# Tuning a minibinder against a MafI family immunity protein

The target was a bacterial MafI family immunity protein.

Target sequence: MLKNSNIRLVKVIIDLAIFLEFTSEELLNPDSAIETMEQMAAELQLLNDDEKQEVIKLFQDLSDNYTGEAYDYVKGLPEFLGLI

Starting binder sequence: MTLAERLKRKARKHARTARRAIREEGRPSGYAIDMTVFYALMAFEEEGDEEGRRKAEELRDLINRAGDDLERIDELLERTAELVA

The predicted pose of the binder on its target:
């Protein structure tokens, strides 16, 4: 089902975003990480309004799979990526 | 280092990145701006510092109202970094 593949893809985006934000500066250049996040946001912002709402809902639904600081981060991701 | 102190350090780090983008590239880094405020608010929530949280929320609102005024955004990012120093 196309619905399940969208859930899988959004989970990949979430896990990559977490990697970019939470990986130590010793292992990942922070300017490069933020530039990558901005490129991801720019691409997602090309979605039309209906597609954005679908993706926002998937971020929100999947946030329950995370805890602590990561949960708060994932809950905020739609805003941080410029979808809201 | 406490969780709150780590969160404040993250807020200051993102503020520096956002401010450098303004000074060196003449454009906002929307992600870095948002993360500055996000970590500042989380830090004050972790400390239970209601006054700090209120000030950080006010700075968030001011940043949002600044629109494309990059000089104003830069000033507000400096104030946010000072608040979490």
């Amino acid at each position: 089902m196309l619905k399940n593949s969208n859930i899988r893809l959004v989970k990949v985006i979430i896990d990559l975003a977490i990697f970019l934000e939470f990986t130590s500066e010793e292992l990942l250049n922070p300017d490069s990480a933020i530039e990558t996040m901005e490129q991801m946001a720019a691409e997602l912002q090309l979605l039309n309004d209906d597609e954005k709402q679908e993706v926002i809902k998937l971020f929100q639904d999947l946030s329950d799979n995370y805890t602590g600081e990561a949960y708060d981060y994932v809950k905020g991701l739609p805003e941080f990526l410029g979808l809201i | 280092m406490t969780l709150a102190e780590r969160l404040k350090r993250k807020a200051r780090k993102h503020a520096r990145t956002a401010r450098r983008a303004i000074r060196e590239e003449g454009r906002p880094s929307g992600y870095a701006i948002d993360m500055t405020v996000f970590y500042a608010l989380m830090a004050f929530e972790e400390e239970g510092d209601e006054e700090g949280r209120r000030k950080a929320e006010e700075l968030r609102d001011l940043i949002n109202r600044a629109g494309d005024d990059l000089e104003r955004i830069d000033e507000l990012l400096e104030r946010t970094a000072e608040l979490v120093a």

The structures and outcomes described here are a model's predictions, and none was measured.

## Step 1: Ser29→Tyr

Ser29, in the loop between the binder's first two helices, hydrogen-bonded to the target's Glu38. The model suggested that Ser29→Tyr made the binder more potent, and the variant became the parent sequence.

The tyrosine lay against the target's Glu35 and Glu38, while the backbone of binder Ala32 picked up a hydrogen bond to Glu38. The broad ring probably helped by covering the glutamates' carbon stems.

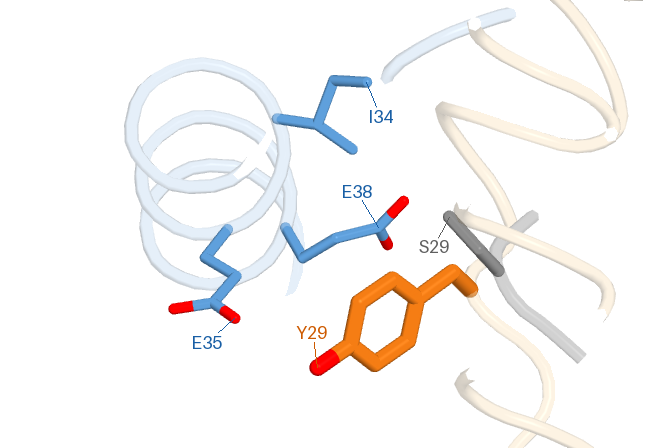
Ser29→Tyr beside target Ile34, Glu35 and Glu38, with the old side chain gray, the new one orange and target residues blue. These views use one predicted model apiece and draw its polar contacts as dashes; only those that persist from model to model count as bonds in the text.

## Step 2: Ala32→Val

Ala32, early in the binder's second helix, met the target's Glu38 through its backbone. After Ala32→Val the interface was plausibly less stable, so alanine stayed.

Valine reached the target's Ile34, but the backbone hydrogen bond disappeared, as did binder His14's contact with Ile34. The extra bulk may have nudged the two proteins out of their close fit.

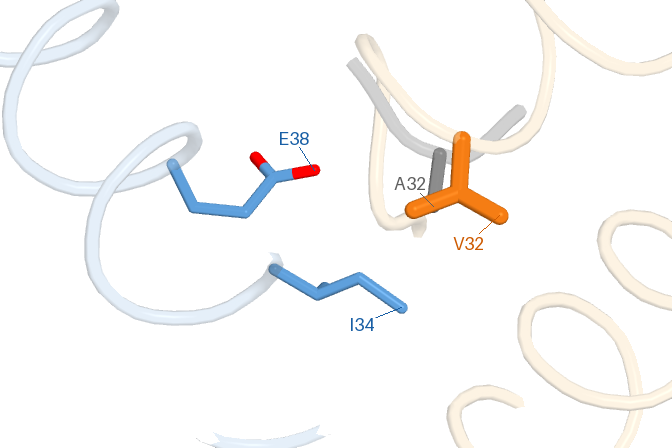
Ala32→Val with target Ile34 and Glu38.

## Step 3: Tyr29→His

The binder's Tyr29 rested on the target's Glu35 and Glu38. With Tyr29→His applied, predicted binding went down, and tyrosine was retained.

Histidine still touched Glu38 and hydrogen-bonded to Glu35, which also gained a salt bridge from binder Arg27. These polar gains apparently could not replace the larger ring's coverage.

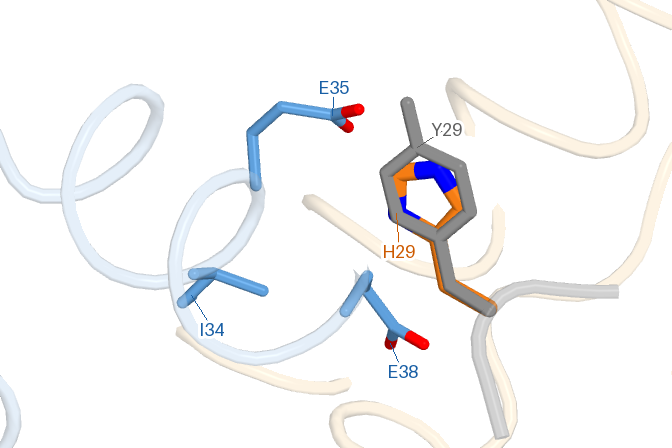
Tyr29→His near target Ile34, Glu35 and Glu38.

## Step 4: Lys13→Met and Met35→Leu

Lys13, in the binder's first helix, formed a salt bridge with target Glu25 and touched Pro30. Met35, in the second helix, leaned on target Glu21, Tyr73 and Phe80. The pair was flagged as a possible affinity gain, and both mutations entered the parent sequence.

Met13 kept the Pro30 contact, and Leu35 sat against Tyr73 and Phe80. Binder Arg9 took over the bridge to Glu25, while binder Lys10 switched from target Glu69 to Glu21. Nonpolar side chains may suit these ring-shaped neighbors, but neither mutation was tried alone, so neither can claim the credit.

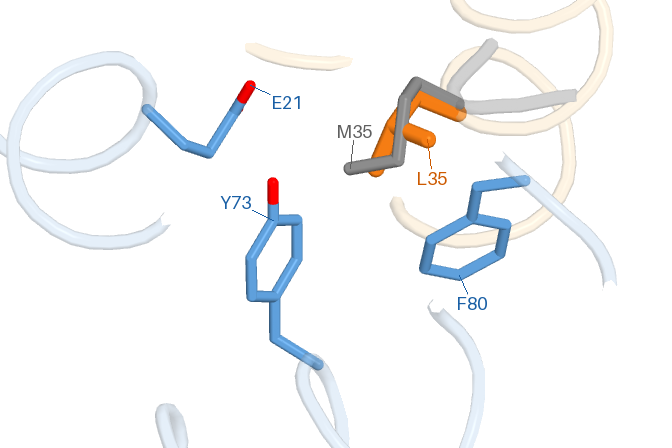
Met35→Leu with target Glu21, Tyr73 and Phe80.

## Step 5: Lys10→Phe

From the binder's first helix, Lys10 made a salt bridge with the target's Glu21 and a hydrogen bond to its backbone. Lys10→Phe was likely a major setback and was discarded.

The model could no longer place the binder reliably. Phenylalanine offers neither a charge nor a hydrogen-bond donor, which probably made it a poor partner for this acidic patch.

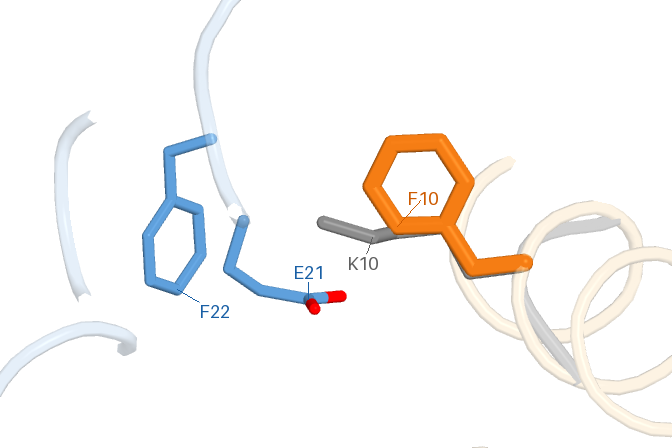
Lys10→Phe laid onto the parent's pose, with target Glu21 and Phe22.

## Step 6: Arg54→Glu and Leu59→Ile

Arg54 and Leu59, in the binder's third helix, had no lasting contact with the target. Introducing Arg54→Glu and Leu59→Ile left predicted affinity about where it was, and neither was kept.

The new side chains also stayed clear of the target, which probably explains why even a charge reversal passed with little effect.

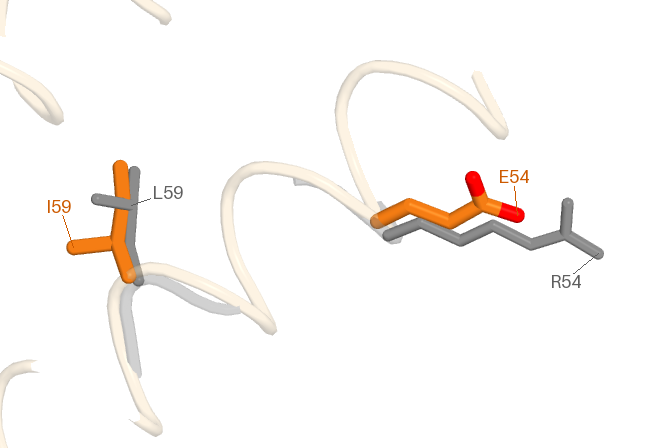
Arg54→Glu and Leu59→Ile, with no target residue near enough to draw.

## Step 7: Phe38→Trp

Phe38, in the binder's second helix, nestled against the target's Asp72, Tyr73 and Phe80. Phe38→Trp appeared to leave the binder about equally potent in the model, so the parent sequence stood.

Tryptophan touched the same residues, although binder Leu35 lost Tyr73 and binder Met42 lost Asp72. The site seemed to accept a bigger aromatic ring without rewarding it.

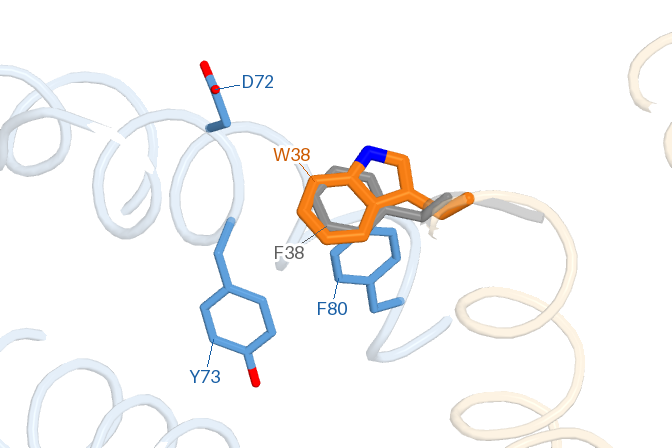
Phe38→Trp against target Asp72, Tyr73 and Phe80.

## Step 8: Tyr31→Trp

Tyr31, near the start of the binder's second helix, hydrogen-bonded to target Glu21 and Tyr73 and fitted against Met37, Tyr73 and Phe80. Its backbone bonded to Glu38. The interface after Tyr31→Trp was plausibly far less stable, and the mutation was dropped.

Tryptophan kept the backbone bond and reached target Leu77 and Leu81, but lost Phe80 and the side-chain hydrogen bonds. New hydrophobic contacts apparently could not make up for tyrosine's shape and well-placed hydroxyl.

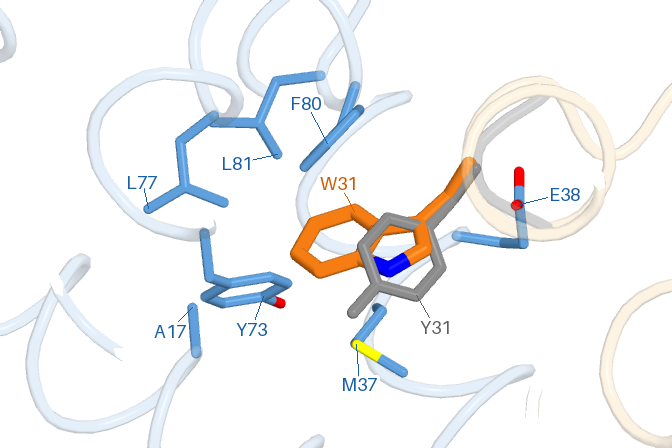
Tyr31→Trp among target Ala17, Met37, Glu38, Tyr73, Leu77, Phe80 and Leu81.

## Step 9: Arg9→Ala

Arg9, in the binder's first helix, was salt-bridged to the target's Glu25. When Arg9→Ala was applied, computed binding stayed essentially flat, and the parent sequence kept its arginine.

Alanine made no persistent target contact, and the bridge from binder Arg20 to target Asp31 also lapsed. Such ion pairs may add little when water can satisfy the charges nearly as well.

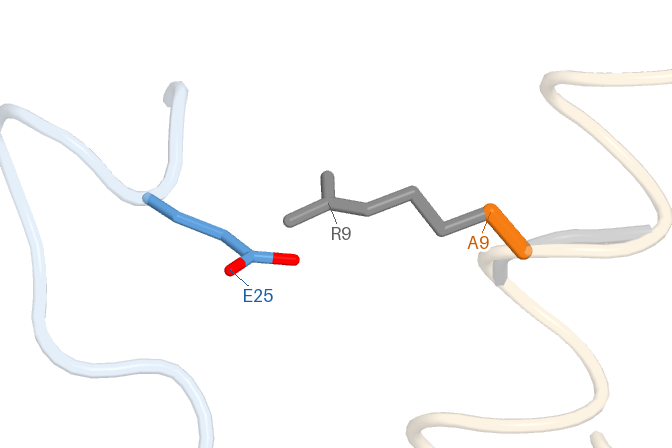
Arg9→Ala with target Glu25.

## Step 10: Ala32→Phe

The binder's Ala32 still held its backbone hydrogen bond to target Glu38. Ala32→Phe drew a flag for a possible large affinity loss and was not carried forward.

The ring pressed against target Ile34 and Glu38, but the backbone bond was gone. In the binder's first helix, Lys10 lost the Glu21 backbone, Met13 lost Pro30 and His14 lost Ile34. Taken with valine, this suggested that bulk here wedges the partners apart.

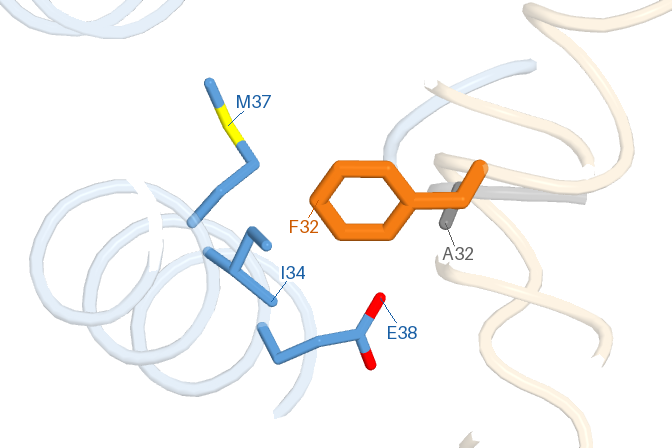
Ala32→Phe with target Ile34, Met37 and Glu38.

## Step 11: Tyr31→Arg

The binder's Tyr31 combined hydrogen bonds to target Glu21 and Tyr73 with a nonpolar seat among Met37, Tyr73 and Phe80. Tyr31→Arg was likely a severe step backward, so tyrosine remained.

No dependable binding arrangement emerged. Arginine might seem a natural partner for Glu21, but its charge would probably be costly to bury among these largely hydrophobic neighbors.

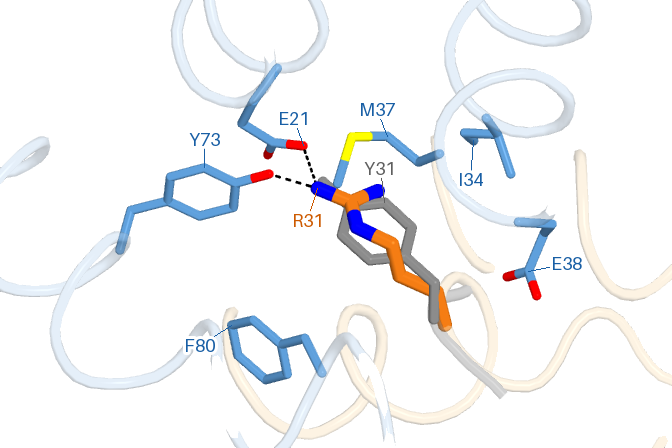
Tyr31→Arg with target Glu21, Ile34, Met37, Glu38, Tyr73 and Phe80.

## Step 12: Thr17→Ile

Thr17, in the binder's first helix, hydrogen-bonded to target Asp31 and touched Ile34. Introducing Thr17→Ile raised predicted affinity, and this variant became the parent sequence.

Isoleucine gave up the hydrogen bond but spanned the target's Pro30, Asp31 and Ile34. Binder Met13 and Tyr31 also gained contact with Ile34. A fuller hydrophobic cluster around that residue was probably worth more than threonine's polar link.

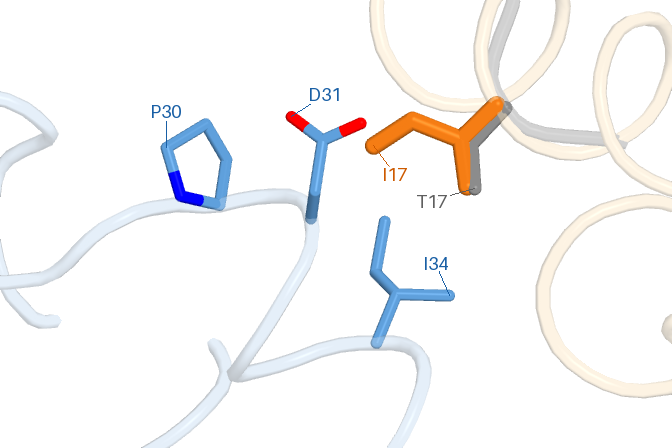
Thr17→Ile against target Pro30, Asp31 and Ile34.

## Step 13: Phe38→Leu

In the updated parent sequence, Phe38 lay against the target's Asp72 and Phe80. Phe38→Leu was predicted to make the binder much less potent and was set aside.

Leucine reached only Phe80, and binder Leu35 lost a contact with target Glu21. Since tryptophan had been tolerated, the position probably needed the reach and flat face of an aromatic ring.

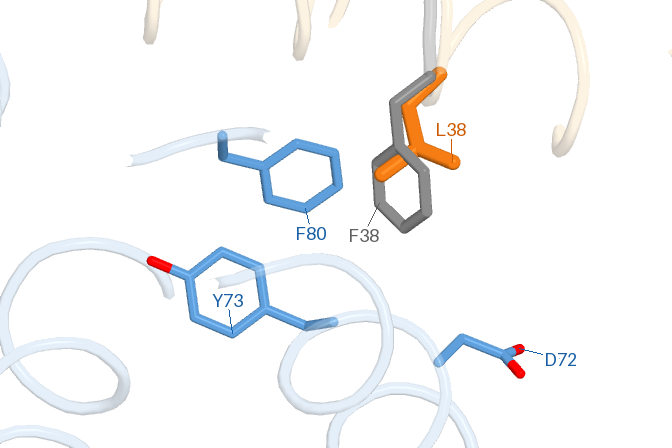
Phe38→Leu with target Asp72, Tyr73 and Phe80.

## Step 14: Tyr31→Met

The binder's Tyr31 now touched target Ile34 as well as Met37, Tyr73 and Phe80, and still hydrogen-bonded to Glu21 and Tyr73. Tyr31→Met left a plausibly less stable interface, so the parent sequence was unchanged.

Methionine preserved most of the packing and the backbone bond to target Glu38, but lost Ile34 and the side-chain hydrogen bonds. Its flexible, uncharged chain may explain why the predicted penalty was milder than for tryptophan or arginine.

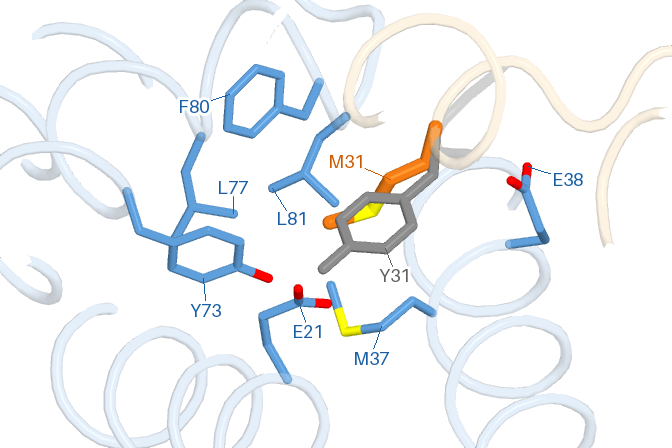
Tyr31→Met among target Glu21, Met37, Glu38, Tyr73, Leu77, Phe80 and Leu81.

## Step 15: Lys10→Arg

The binder's Lys10 engaged both the side chain and the backbone of target Glu21. With Lys10→Arg in place, expected binding held roughly level, and lysine was kept.

Arginine left Glu21, leaned on target Phe22 and formed a salt bridge with Glu69. A long, positive side chain apparently could serve with either acidic partner.

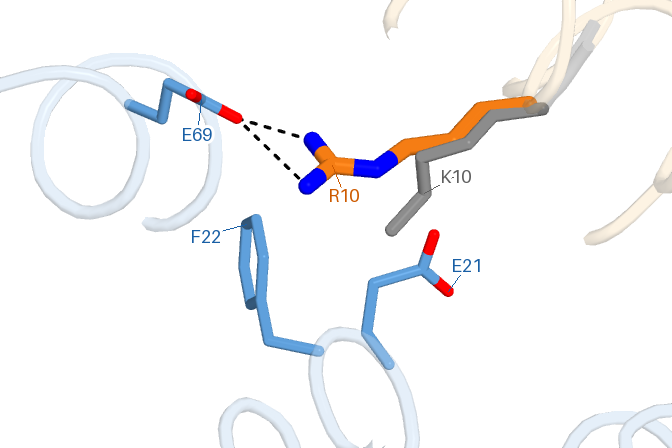
Lys10→Arg with target Glu21, Phe22 and Glu69.

## Step 16: Lys10→Tyr

Lys10 remained the binder's salt-bridge partner for target Glu21. Lys10→Tyr was flagged as a possible steep drop in affinity and was not adopted.

As with phenylalanine, the model found no trustworthy placement for the binder. A hydroxyl did not rescue the ring, suggesting that the site needed positive charge, flexibility or both.

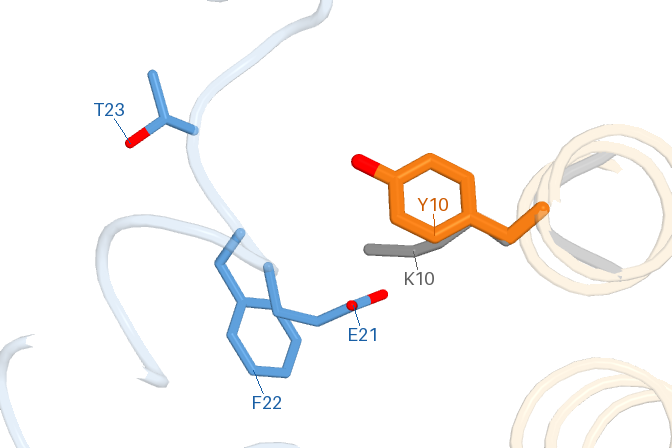
Lys10→Tyr laid onto the parent's pose, with target Glu21, Phe22 and Thr23.

## The resulting binder

The best design came from step 12 and carried Lys13→Met, Thr17→Ile, Ser29→Tyr and Met35→Leu. It was predicted to bind far better than the starting binder, with a confidently modelled interface.

Final binder sequence: MTLAERLKRKARMHARIARRAIREEGRPYGYAIDLTVFYALMAFEEEGDEEGRRKAEELRDLINRAGDDLERIDELLERTAELVA

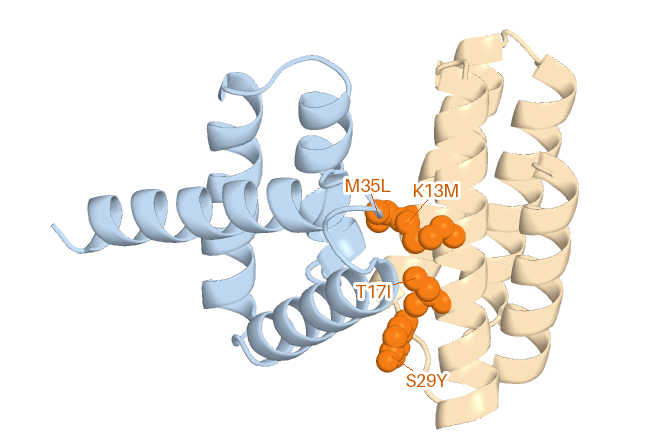
The whole final complex, with the target pale blue, the binder pale orange and side chains that differ from the start shown as orange spheres.

## What this target wants from a binder

The predictions favor a close-fitting hydrophobic and aromatic center. Binder position 31 preferred tyrosine, which sat against target Met37, Tyr73 and Phe80 while hydrogen-bonding to Glu21 and Tyr73. Position 38 needed an aromatic ring against target Asp72 and Phe80. Isoleucine at 17 suited the target's Pro30 and Ile34, and tyrosine at 29 covered its Glu35 and Glu38. Met13 and Leu35 were favored as a pair.

Around that center, the predictions favor lysine or arginine at binder position 10, facing target Glu21 or Glu69, and a small alanine at 32, with its backbone bonded to target Glu38. Binder His14 and Tyr39 also hydrogen-bonded to Glu21 but were never varied. Arg9 and the tested third-helix pair mattered little.

The model argues against aromatic rings at binder position 10, added bulk at 32, leucine at 38, and trading away the tyrosines at 29 and 31. Although this face of the target is acidic, extra salt bridges or hydrogen bonds did not by themselves ensure better predicted binding.